# Tuning a minibinder against a bacterial DUF4376 domain-containing protein

Target sequence: MAFKLNGNPLAVDVPFSVGNVNYPANWLRLSTAEEKTALGITEVADDPVYDHRFYYGNGTAKALDDVNATYDEDDPEGSYKKGDLMKDENGNQMVNLGVKSILKAQEKNIAGSLLARYDWYVVRKAEKDVAIPTAITTYRDAVRTACNTRETEIDACTDTAALVTLYGASYDENGNFEKMNMTQYPVDPEI

Starting binder, 63 residues: NLLSLPERIEIIEEMIEVIKKIIELIRQLEASGGSGSSETKKIKSEIKKLRYILKFLANQLKR

Folding the sequences together gives this model.
Amino acid sequence: MAFKLNGNPLAVDVPFSVGNVNYPANWLRLSTAEEKTALGITEVADDPVYDHRFYYGNGTAKALDDVNATYDEDDPEGSYKKGDLMKDENGNQMVNLGVKSILKAQEKNIAGSLLARYDWYVVRKAEKDVAIPTAITTYRDAVRTACNTRETEIDACTDTAALVTLYGASYDENGNFEKMNMTQYPVDPEI
Amino acid sequence: NLLSLPERIEIIEEMIEVIKKIIELIRQLEASGGSGSSETKKIKSEIKKLRYILKFLANQLKR
């Protein structure tokens, strides 16, 4: 909770003045609500914090799942009706992608970037029959596995709060960082 | 935001191409005199479909 004095922020644990009277740093902690009100001090809720990957600016959660794009009214000229499916120029269904589909596509791009660093080993094997180092093949396989596991973890989320947790960290009883909740990509061998 | 800057730029580029198509169709409609002919009605319908595609792209941009 936060406090205000006459509409201005008032810091907890800081001495302050009202008129000619000075108040000690601990006064906000020790005073009653009635005492605060008598000085013009109000308690206000903190503004909500939203992860804007998963929430719009107004705090509404973004849709998790894909939704087919449709027309929302009839064409006066008769070429489509309300509820008709929208198709692209190739006849493919146009889809408003949900958060899960966008996140999974981003995971594939990340994995692709990690694999690309060592694609030259694969080209060298194909051109000159030089063996790919085992560390590289192990790493590339582990990248693919991690990508698939992260996609499965995304798919397992049934609501937005689950996604927030998945993309967050865990802390121990003392508040110290313990781990990231999502399966991590392998350590790059850097050879 | 959920989308990266390069992803947003791709969407904006697609929207620009759709807008260019709408402008061309408006010019065709003006050249026809705006009559209620079958061709004029087809042009009007195509413009409305392209406006829905713009709405679709704008929604994707908000992701």

The site was built mostly from target loops. One stretch offered acidic residues (target D72, E73, D75 and E77) alongside the rings of target Y71 and Y80. Target M86 and M94 added nonpolar surface, as did V99, I102 and L103 on a target helix. The binder lay across the site with its second helix, while both its ends reached the target helix.

All structures and binding changes described here are computational predictions, not experimental observations. Each variant was made from the running best, initially the starting binder. Residues belong to the binder unless labelled as the target's.

## 1. K49R/R63Q

The K49R/R63Q variant's predicted engagement with the target faded sharply. K49, in the second helix, had rested against target Y71 and Y80, whereas arginine only grazed its neighbors. At the C-terminus, Q63 kept the contact with target I102 and the hydrogen bond to the target L97 backbone. This suggested that lysine's slender chain suited the rings better than arginine's broad tip, although neither mutation was tested alone.

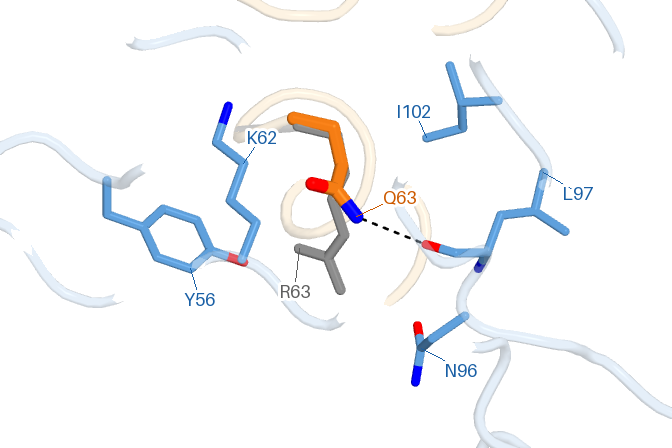
R63Q near target Y56, K62, N96, L97 and I102, with the old side chain gray, the new one orange and target residues blue. Each close-up shows one of several predicted models, with close polar atoms joined by dashes; some don't hold up in repeat predictions, and the text doesn't count them.

## 2. N59E/Q60S

The N59E/Q60S variant's modelled binding fell far short of the running best. Late in the second helix, N59 had brushed target N96 and Q60 had hydrogen-bonded to it. The variant could not be placed reliably, so serine's shorter reach and the added negative charge were only possible explanations.

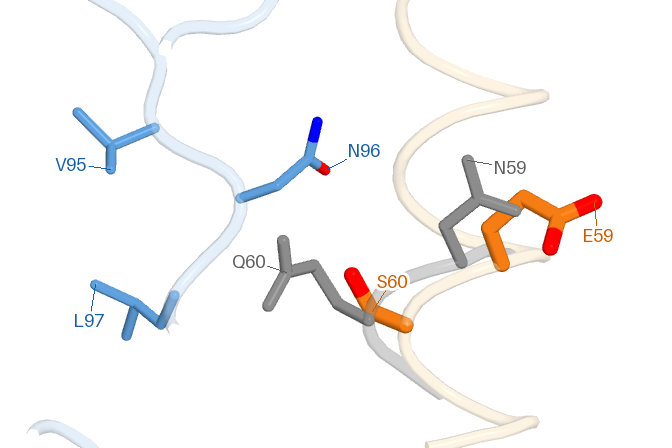
N59E/Q60S overlaid on the earlier pose, beside target V95, N96 and L97.

## 3. K44P/K62E

With K44P/K62E applied, computed binding went down steeply. Both second-helix lysines had been peripheral, K44 near target E77 and K62 near target Y56 and K62. No dependable complex emerged. Proline lacks the backbone NH that a helix needs and may have distorted it, though the charge reversal at 62 could also have mattered.

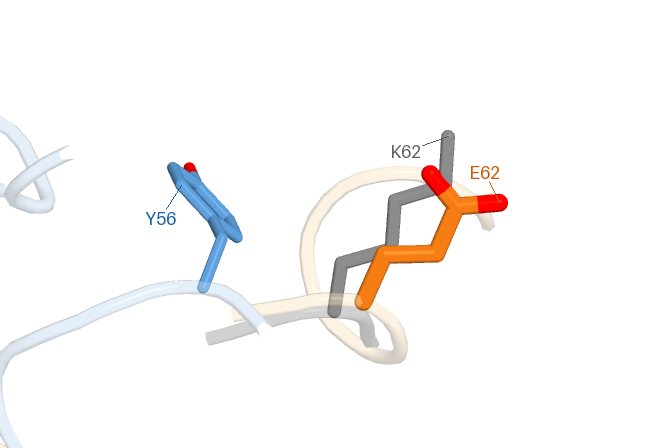
K62E overlaid on the earlier pose, beside target Y56.

## 4. N1Q/F56P

Once N1Q/F56P was made, the binder was predicted to grip far more loosely, with no trustworthy placement. N1 had only skimmed target H52 and R53, but F56 had nestled among target A69, M94, V95 and N96. Proline probably both removed that broad packing surface and disturbed the second helix.

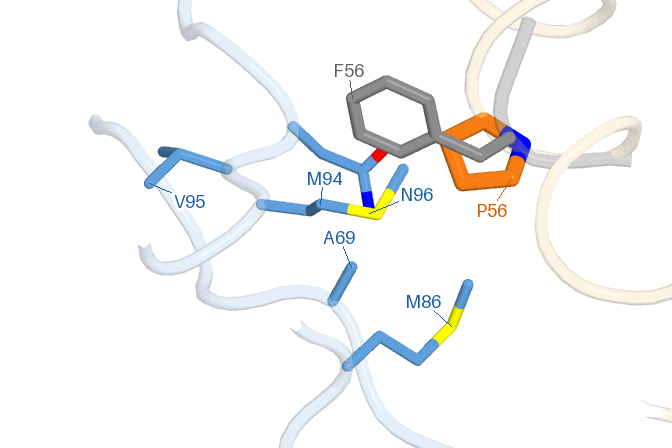
F56P overlaid on the earlier pose, among target A69, M86, M94, V95 and N96.

## 5. L2A/R63Y

In silico, L2A/R63Y lowered affinity greatly and left the binding geometry uncertain. In the N-terminal loop, L2 had fitted against target R53, V99, I102 and L103, a largely nonpolar patch that alanine was probably too small to cover. Tyrosine may also have forfeited R63's hydrogen bond to the target L97 backbone.

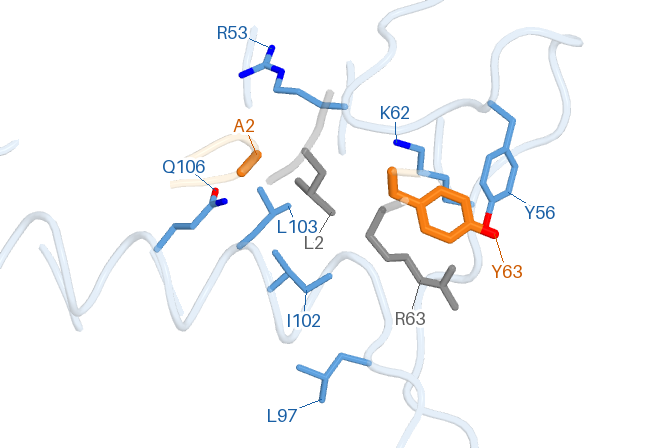
L2A/R63Y overlaid on the earlier pose, near target R53, L97, I102 and L103.

## 6. N1S/K49H

The N1S/K49H variant's computed engagement weakened drastically, and no reliable pose was found. With N1 making so little contact, suspicion again fell on position 49. Histidine, shorter and stiffer than lysine, may have been unable to lie along target Y71 and Y80.

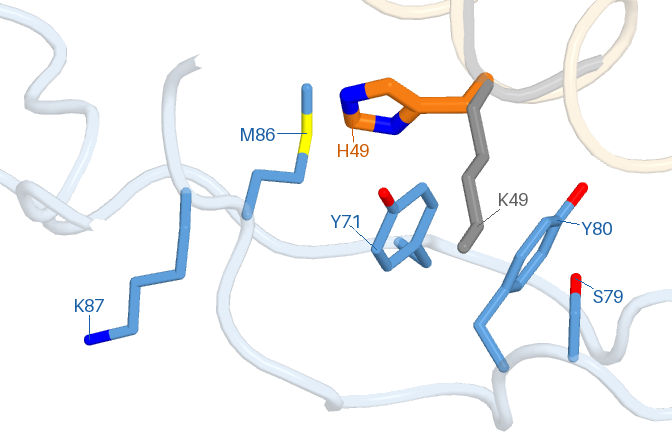
K49H overlaid on the earlier pose, near target Y71, Y80 and M86.

## 7. Y52H/K62R

The Y52H/K62R variant's predicted binding outperformed the running best, and both mutations were carried forward. In the second helix, H52 preserved tyrosine's packing with target Y71, Y80 and M86 and its hydrogen bond to target D72, while also meeting target E73. A compact polar ring may have suited this border between aromatic and acidic residues. R62 remained as peripheral as lysine, but its share could not be separated. Q60's hydrogen bond to target N96 disappeared, so that bond seemed dispensable.

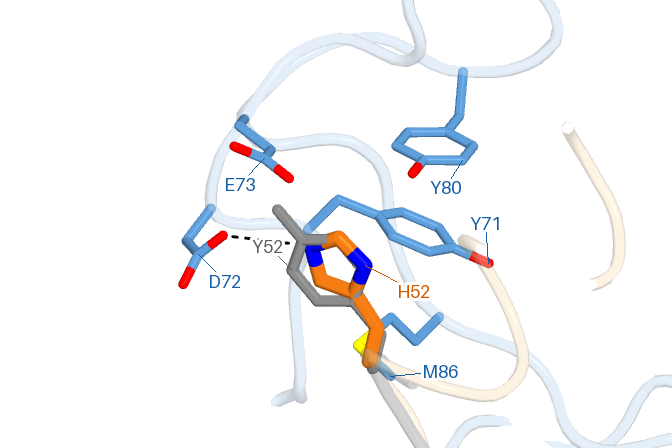
Y52H among target Y71, D72, E73, Y80 and M86.

## 8. S38P/K44R

With S38P/K44R applied, modelled binding stayed about flat, and neither mutation was kept. Position 38 had no lasting target contact before or after, and R44 touched target E77 more lightly than K44 did in the running best. Proline was perhaps tolerated because it sat near the start of the second helix, where its missing NH costs little.

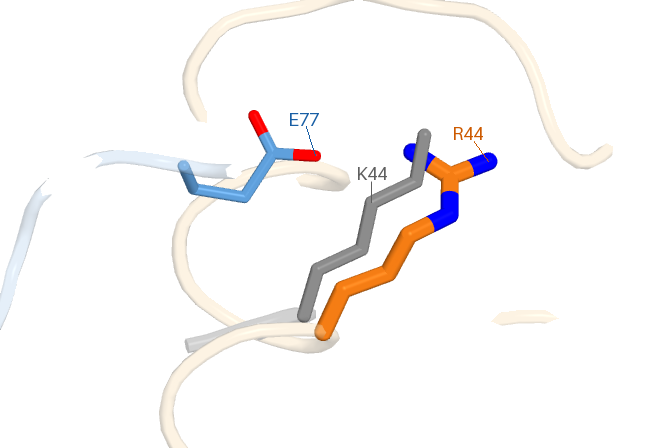
K44R beside target E77.

## 9. S45T/R63L

Once S45T/R63L was made, the binder was expected to grip more tightly, and it became the running best. T45, in the second helix, retained serine's hydrogen bonds to target D75 and S79 and added packing against both and against target Y80, plausibly through its extra methyl group. L63 gave up arginine's contacts with target N96 and L97 and settled against target Y56 and K62, its backbone hydrogen-bonding to the latter. R62 now also leaned on target Y56. Either mutation, or both, could have supplied the gain.

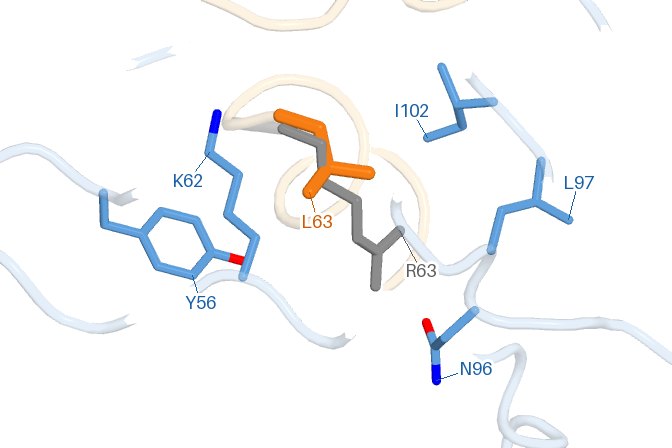
R63L near target Y56, K62, N96, L97 and I102.

## 10. P6A/I53R

In silico, P6A/I53R left affinity about the same and was not retained. Position 6, in the first helix, made no steady contact with the target either way. In the second helix, arginine lay against target M94 as I53 had, presumably using its nonpolar stem.

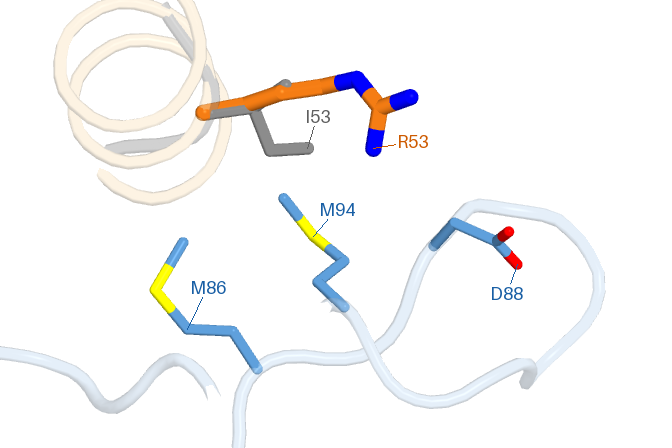
I53R near target M86, D88 and M94.

## 11. N1S/I53R

The N1S/I53R variant's predicted engagement remained steady, so the running best stood. S1 stayed at the fringe, near target H52, R53 and K62, and the new arginine again met target M94. Tolerance of N1S here strengthened the case that K49H had caused the drop in variant 6.

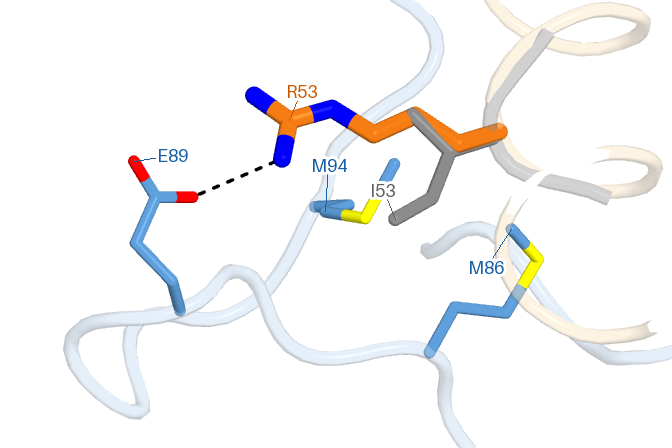
I53R near target M86, E89 and M94.

## 12. K41N/H52K

The K41N/H52K variant's computed binding underperformed the running best. K52 formed salt bridges with target D72 and E73, but lacked histidine's contact with target M86 and its hydrogen bond to the target D72 backbone. Earlier in the helix, N41 and K44 no longer rested on target E77, and T45 let go of target D75, while K48 gained salt bridges to both acids. Exposed charge pairs compete with water, which may explain why they did not make up for the lost fit.

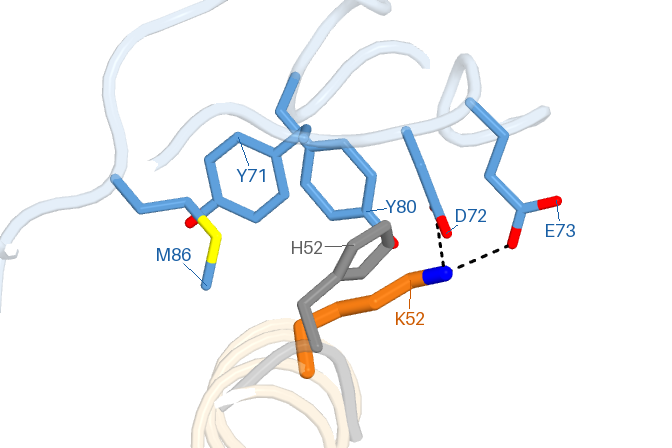
H52K among target Y71, D72, E73, Y80 and M86.

## 13. N1Q/L63Q

With N1Q/L63Q applied, predicted binding held level, and the pair was set aside. Q1 remained marginal. Q63 kept the backbone hydrogen bond to target K62 and traded leucine's packing for contact with target I102 and a hydrogen bond to the target L97 backbone. Tolerance of both glutamines pointed to K49R and F56P as the likelier culprits in variants 1 and 4.

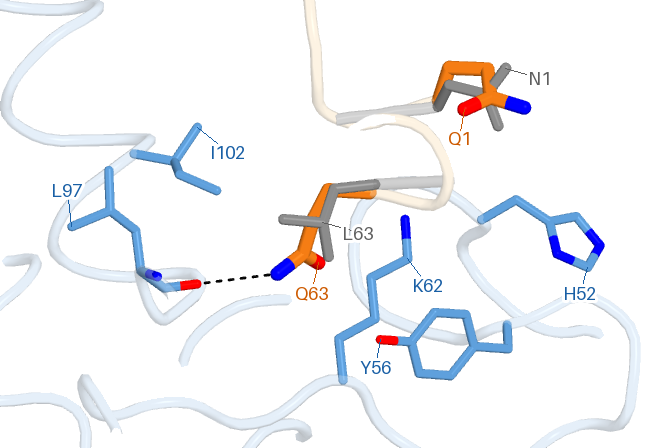
N1Q/L63Q near target H52, Y56, K62, L97 and I102.

## 14. R62D/L63M

Once R62D/L63M was made, the modelled grip was far looser, and no credible complex formed. R62 and L63 had both rested on target Y56. Methionine is a fairly conservative replacement for leucine, so aspartate, a poor helix former, seemed the likelier cause. Variant 3 had also placed an acid at 62, though neither variant isolated that change.

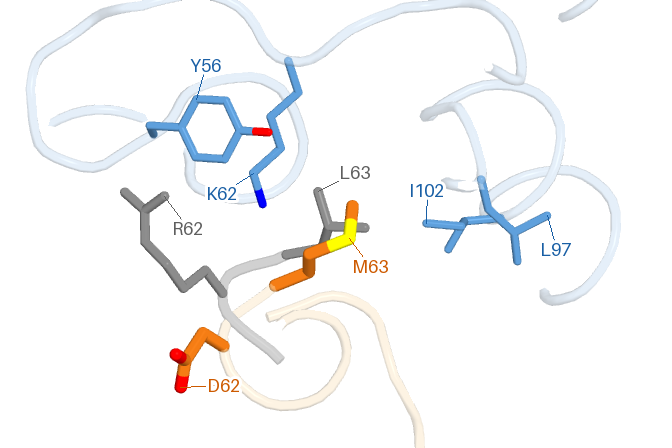
R62D/L63M overlaid on the earlier pose, near target Y56, K62, L97 and I102.

## 15. E7Y/L63I

In silico, E7Y/L63I made little difference to affinity and was not kept. In the first helix, Y7 lost glutamate's hydrogen bond to target Q106. I63 shifted its packing to target I102 but preserved the backbone hydrogen bond to target K62, suggesting that the terminus had more than one workable arrangement.

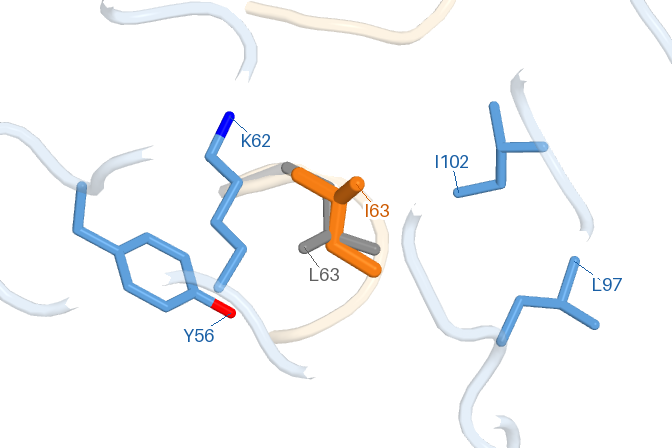
L63I near target Y56, K62, L97 and I102.

## 16. E7Q/I53F

The E7Q/I53F variant's predicted engagement was essentially unchanged, leaving the running best in place. Q7 also dropped the hydrogen bond to target Q106, and L63 slipped off target Y56. F53 contacted target M94 just as isoleucine had, its larger ring finding no new partner.

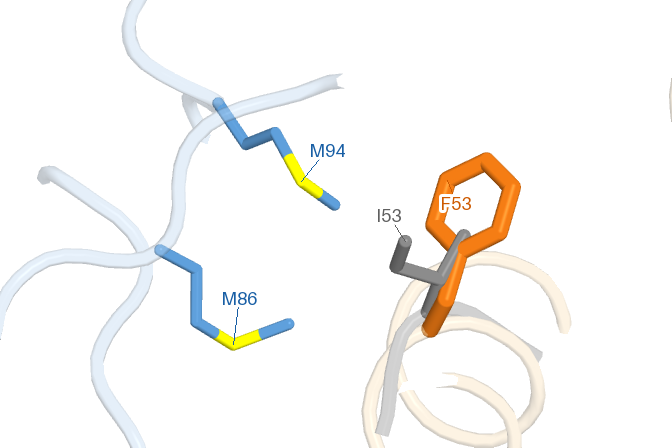
I53F beside target M86 and M94.

## The overall best and what the target wants

The overall best was variant 9, which carried S45T/Y52H/K62R/R63L. It was predicted to bind better than the starting binder, with a confidently modelled interface.

Final sequence: NLLSLPERIEIIEEMIEVIKKIIELIRQLEASGGSGSSETKKIKTEIKKLRHILKFLANQLRL

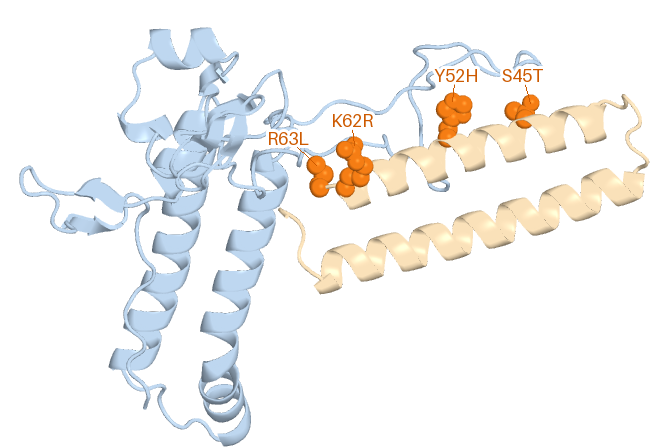
The final complex, with the target pale blue, the binder pale orange and side chains that differ from the start as orange spheres.

The predictions favored an intact second helix fitted closely to the target's aromatic and acidic loop. That meant a small hydroxyl-bearing residue at 45 (threonine in the best design) for target D75 and S79, lysine at 49 along target Y71 and Y80, and a hydrogen-bonding ring at 52 (histidine in the best design) for target D72 and M86. They also favored large nonpolar side chains at 2 and 56, against the target helix and target M94 respectively, and a long, positively charged one at 62 near target Y56.

Positions 1, 6, 7, 38 and 53 looked permissive, and leucine, isoleucine and glutamine served similarly at 63. Because mutations always came in pairs, individual blame remained an inference, but the predictions argued against proline at 44 or 56, shrinking L2, replacing K49, an acid at 62, the N59E/Q60S pair, and giving up close packing for extra salt bridges.